# Designing a minibinder for a Marinimicrobia BIG2 domain-containing protein

Target, a BIG2 domain-containing protein from a Marinimicrobia bacterium: MKYLKIYLYLPFLLSSLFLSCEDKNASYIQVPSSIVITPVNSILKPNESIQLYSLVIDKNNSKIDEPEVVWSSTNELVASVNQKGLVTTKSKGSVTIIATVGTIQGMAEIVVSTTRRRVLSEMFTSST

Starting minibinder: MRVKVELNGNPVPVEVDEDGDRVVIRYSIEAADRAAASSGLDRIRVTVLDDDGEELRRFEFVKYIPFPYPDRPAQGVVTFDQAENRVTIRL

Structure prediction before any mutation:
Amino acid sequence: MKYLKIYLYLPFLLSSLFLSCEDKNASYIQVPSSIVITPVNSILKPNESIQLYSLVIDKNNSKIDEPEVVWSSTNELVASVNQKGLVTTKSKGSVTIIATVGTIQGMAEIVVSTTRRRVLSEMFTSST
Amino acid sequence: MRVKVELNGNPVPVEVDEDGDRVVIRYSIEAADRAAASSGLDRIRVTVLDDDGEELRRFEFVKYIPFPYPDRPAQGVVTFDQAENRVTIRL
């Protein structure tokens, strides 16, 4: 009698599939655990923009889709960030961009630099 | 202009296409090289140099790739749009 074992496995497989289709309101409460910002380090010129992306991971090591991220800059004179994570660079210096979800934070470092003065002088002195 | 791309400190192939106000940097990371990365994270560094060898820009990425890893090469594109003064990065 092999058909009984097949029937037992078949409902088991179907209930696994139903978990992905059925429940948009059930026990899928995602609790943020960490935030990774990409790029995590950048060197840019003044008056440039770069889009930062956040990856927010829950306590179950799963990605949180479309999290409510609050973006901030530690020094708006060096670089600012908008609500979508777009950074605009302004003045030479270093700054930290912070993404916040509840009590969890991720950080990215931005260095704003001018390169033209270093290029001409440094190239000749560092040749071997 | 020269571009270097590194995965976890190791060089990877890069193609640079310059068209007027736009520079497109394309790179490909082989699946075997990604599988060697610890903790399931790829650390990618893109360095842009001028013709004199001076560093113009550098970007470091940490990409989380959930297990199981794809066995296809990962590709990335970095675009500099000088008309909009904007850097766009896709991983």

Every structure and binding outcome here is computed rather than measured.

## E54D

Binder E54 sits in a loop, brushing target T115 and R118. The predicted call on E54D is that it enhances binding. The shorter acid grazes target R117 instead, too light a contact to explain the gain. This candidate becomes the incumbent.

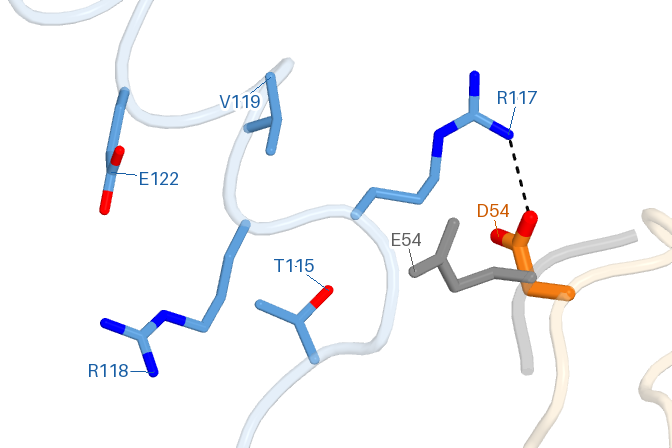
E54D near target T115, R117 and R118, with the old side chain gray, the new one orange and target residues blue. Each close-up shows one of several predicted models, with close polar atoms joined by dashes; the text counts only contacts that most of the models share.

## E60D

Binder E60, on strand 5, makes backbone hydrogen bonds with target V40 and N41, and its side chain also engages N41. According to the prediction, E60D makes the binder worse at holding the target. Aspartate keeps these contacts, and binder D54 even gains a salt bridge to target R118, so the cause is unclear. E60 stays.

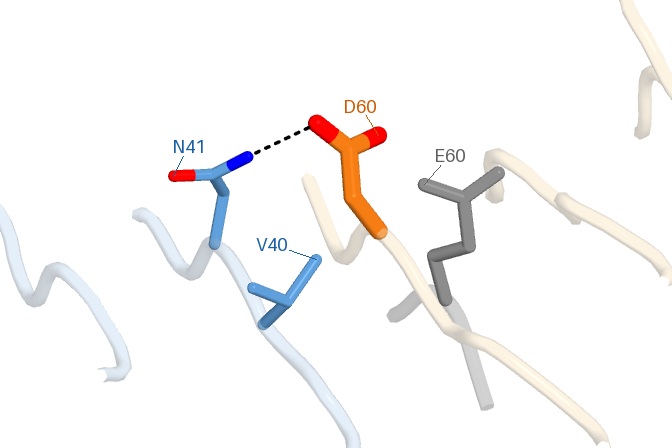
E60D beside target V40 and N41.

## L56D, F59Y and V87Y

On binder strand 5, L56 skims target I43 and R116, while F59 rests against target S42, L44 and I50. Binder V87, on strand 7, pairs with target S49's backbone and also touches I50.

In silico, affinity falls far below the incumbent's. No reliable pose emerges. Adding hydroxyls near the greasy I50 could be costly, but no substitution can be singled out.

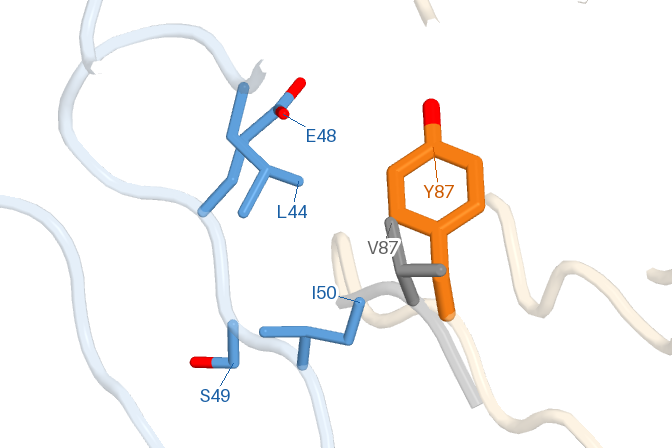
V87Y with target L44, E48, S49 and I50.

## L41V, D54E and N85D

Binder loop residues L41 and D54 lightly touch target L55 and R117, respectively. Binder N85, on strand 7, hydrogen-bonds to target N47's backbone and leans on E48.

Under these substitutions, predicted affinity drops sharply. The model cannot place the binder with confidence. D85 might repel target E48, though the candidate also undoes E54D and shrinks L41.

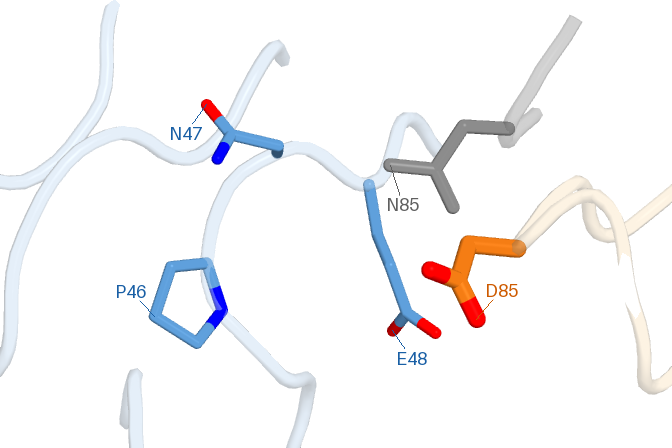
N85D with target P46, N47 and E48.

## V87L

This candidate changes only binder V87, the strand residue against target S49 and I50. What follows in the model is impaired binding, with no trustworthy pose. Valine favors strands, and both larger replacements appear in losing candidates, so this version of the interface may need a compact residue here.

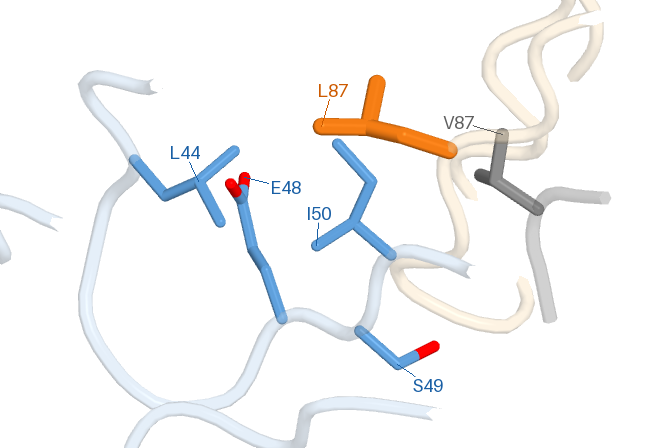
V87L with target L44, E48, S49 and I50.

## Y64P, F67I and V77P

All three positions lie in binder loops. Y64 lies against target L55 and K63, while F67 and V77 have no lasting contact with the target.

The computed result is much tighter binding, and this candidate becomes the incumbent, with D54 retained. The pose shifts: P77 settles on target L44, P64 only grazes L55, and I67 stays out of contact. Binder E18 gains a salt bridge to target R117, binder G20 hydrogen-bonds to that arginine through its backbone, and binder E55 meets target I43. Meanwhile, binder V87 gives up its pairing with target S49.

Prolines restrict the backbone and may hold the loops in a better-fitting shape, but the three substitutions share the credit.

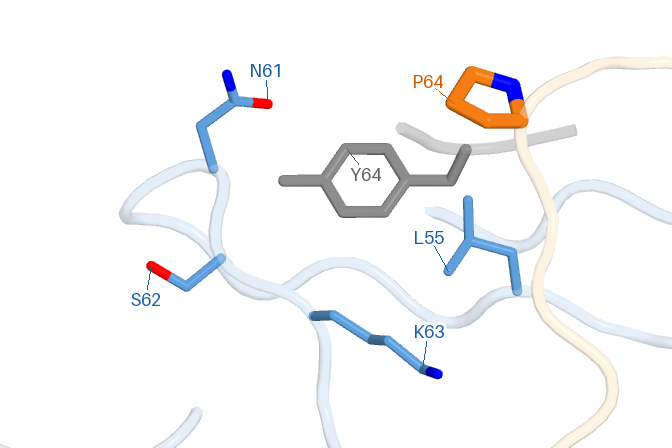
Y64P with target L55, N61, S62 and K63.

## A83K

Binder A83 is a loop residue with no steady hold on the target. The predicted call on A83K is greatly reduced binding. Lysine finds no partner either, and binder E18, G20 and L56 lose target R117. The effect seems indirect, perhaps from added positive charge facing an arginine-rich stretch. A83 stays.

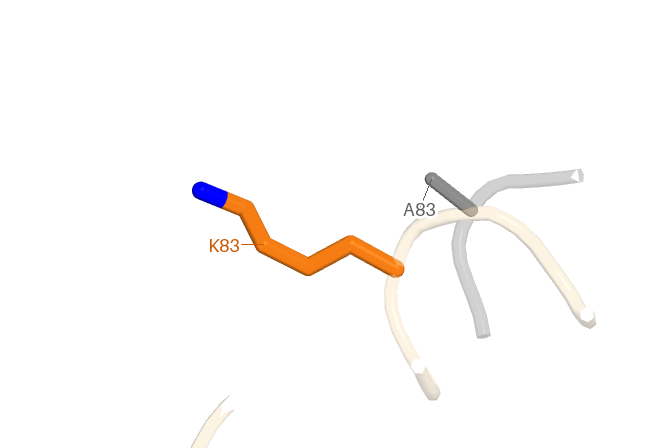
A83K, with no target residue close enough to draw.

## Q75F

Binder Q75, in a loop, pairs its backbone with target Q51 and lies against target L86. According to the prediction, Q75F loosens the binder's hold. Phenylalanine keeps neither contact, and the salt bridges from binder E18 to target R117 and binder D71 to target K84 disappear. The ring may be incompatible with the loop's placement along Q51.

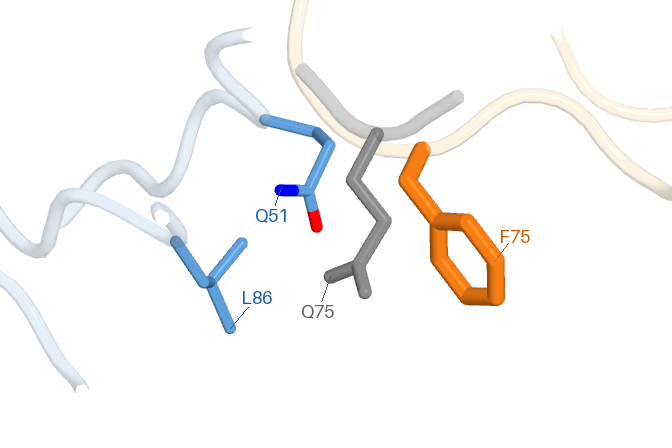
Q75F beside target Q51 and L86.

## I65N

Binder I65 rests on target T38 from a loop. In silico, the I65N variant's affinity declines steeply against the incumbent. Asparagine loses the contact and the pose shifts, trading the E18 salt bridge with target R117 for one between binder D50 and target R116. Isoleucine probably supplies nonpolar packing that a small amide cannot.

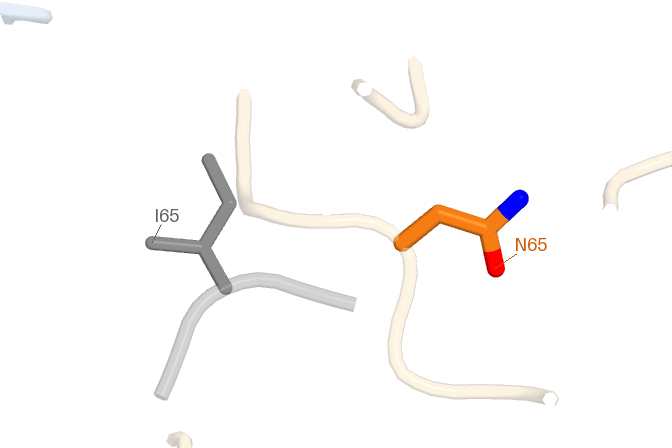
I65N, with the old binder overlaid on the new pose and no target residue close enough to draw.

## E84R

Binder E84, another loop residue, makes no persistent target contact. Under E84R, modelled affinity goes far down. Arginine makes none either, and binder E18, G20 and L56 again release target R117. The resemblance to A83K suggests that positive charge is unwelcome in this loop, though direct contacts explain neither result.

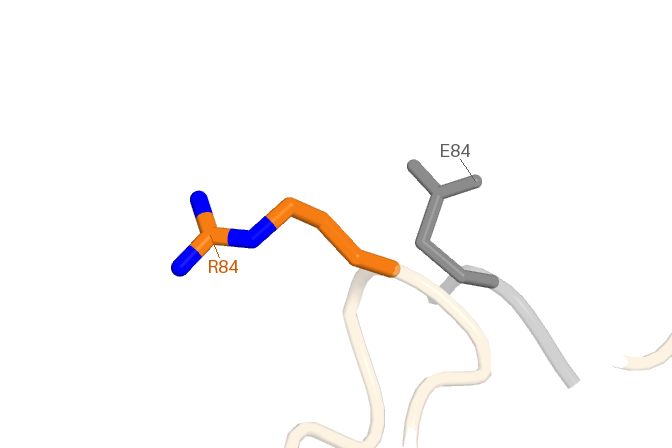
E84R, with no target residue near enough to show.

## L41W

Binder L41 just reaches target V36 and L55. Changing it to tryptophan brings a large predicted impairment. W41 does press against target L55 and I57, but binder E18 and G20 lose target R117, and binder R57 loses its hydrogen bond to target I43. The bulky ring may gain local contact by unseating the rest of the binder.

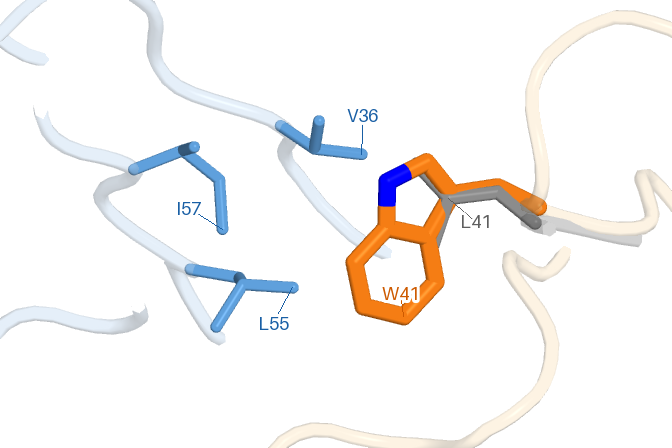
W41 from the L41W substitution, with target V36, L55 and I57.

## F61T, V62M and Q75T

On binder strand 5, F61 covers target P39, while V62 touches target V36 and V40 and bonds through its backbone to T38. Binder Q75 pairs with target Q51.

The computation gives far weaker binding and no dependable pose. Losing an aromatic ring and a compact valine could disturb the strand's fit, but Q75T may contribute too.

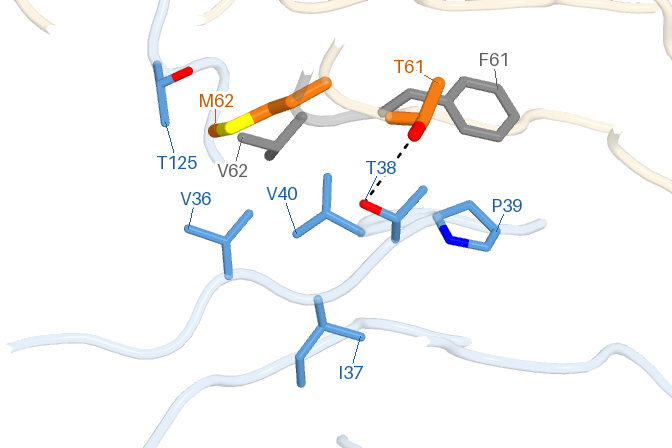
V62M and F61T along target V36, I37, T38, P39 and V40.

## E60D on the proline-bearing incumbent

Binder E60 now both pairs with and packs against target V40 and N41. The predicted call on E60D this time is sharply reduced binding. Aspartate keeps the pairing and adds a hydrogen bond to N41, but no longer packs against V40. The binder's E18 and G20 links to target R117 also go. Two losses suggest that glutamate's extra length matters, although the mechanism remains uncertain.

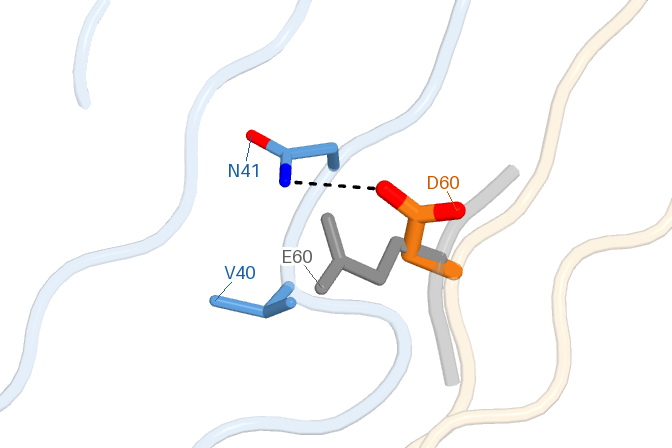
E60D next to target V40 and N41.

## P77E

Binder P77 sits against target L44. According to the prediction, P77E makes the binder much worse at holding the target. Glutamate has no stable contact, and the binder adopts a different pose. A flexible, charged residue is probably a poor partner for leucine. This supports keeping P77, without showing that it alone caused the earlier gain.

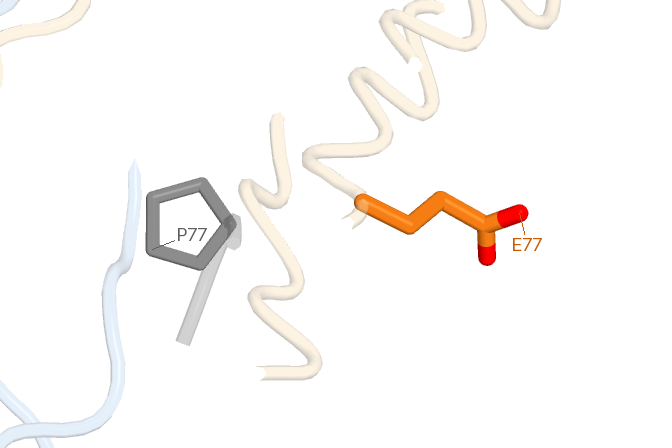
P77E, with the old binder overlaid on the new pose and no target residue close enough to draw.

## S28D, K63L and Q75F

Binder S28, in a loop, and K63, on strand 5, lack steady target contacts. Binder Q75 meets target Q51 and L86.

In silico, affinity ends up far below the incumbent's. D28 and L63 stay out of contact, while in a shifted pose F75 spreads across target V36 to T38 and Y53 to L55. The Q51 pairing and the E18 and G20 links to target R117 vanish, and the new packing apparently cannot compensate.

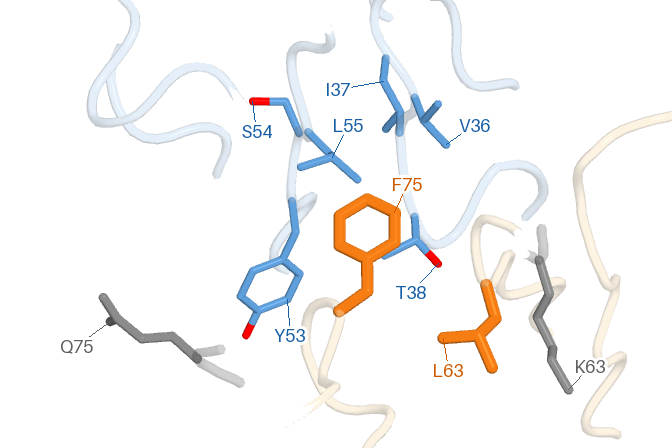
Q75F and K63L near target V36 to T38 and Y53 to L55, with the old binder overlaid on the new pose.

## M1P, D33R and Q75F

Neither binder M1, at the chain's start, nor D33, in helix 1, steadily touches the target, whereas Q75 pairs with target Q51. Under these substitutions, predicted affinity plunges, and no convincing pose forms. Q75F is unfavorable by itself, but the others may add to the damage.

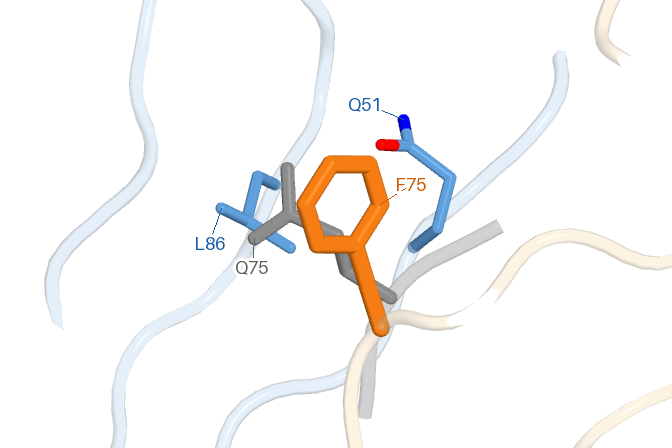
Q75F with target Q51 and L86.

## What this target wants

The best design carries E54D, Y64P, F67I and V77P. It has a confidently modelled interface and is predicted to bind far better than the start.

Final sequence: MRVKVELNGNPVPVEVDEDGDRVVIRYSIEAADRAAASSGLDRIRVTVLDDDGDELRRFEFVKPIPIPYPDRPAQGPVTFDQAENRVTIRL

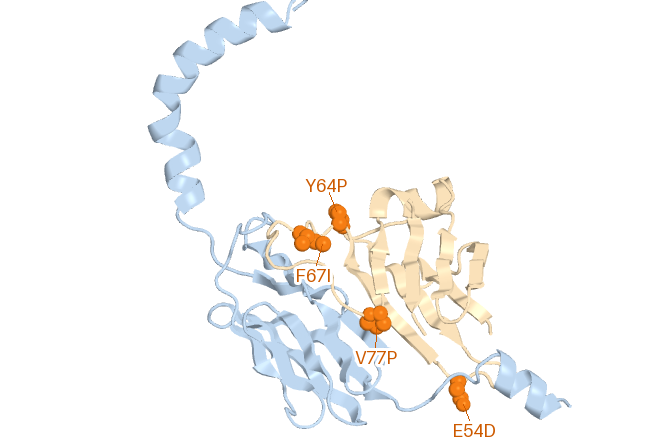
The final complex, with the target pale blue, the binder pale orange and side chains that differ from the start as orange spheres.

The predictions favor a binder strand, R57 to V62, running along target T38 to I43. Its modelled fit uses nonpolar side chains: F59 against target L44 and I50, F61 on target P39, and V62 against target V36 and V40. Glutamate is preferred to aspartate at binder position 60.

In the binder's loops, the predictions favor nonpolar I65 on target T38, P77 on target L44, and glutamine at 75, whose backbone pairs with target Q51. Salt bridges complete the interface, joining binder E18, R57 and D71 to target R117, E48 and K84, respectively. The E18 bridge disappears in many losing candidates.

The predictions argue against bulky aromatics at binder positions 41 and 75, a small amide at 65, an acid at 77, and positive charge at 83 or 84. New local contacts seem worth little when the established ones give way.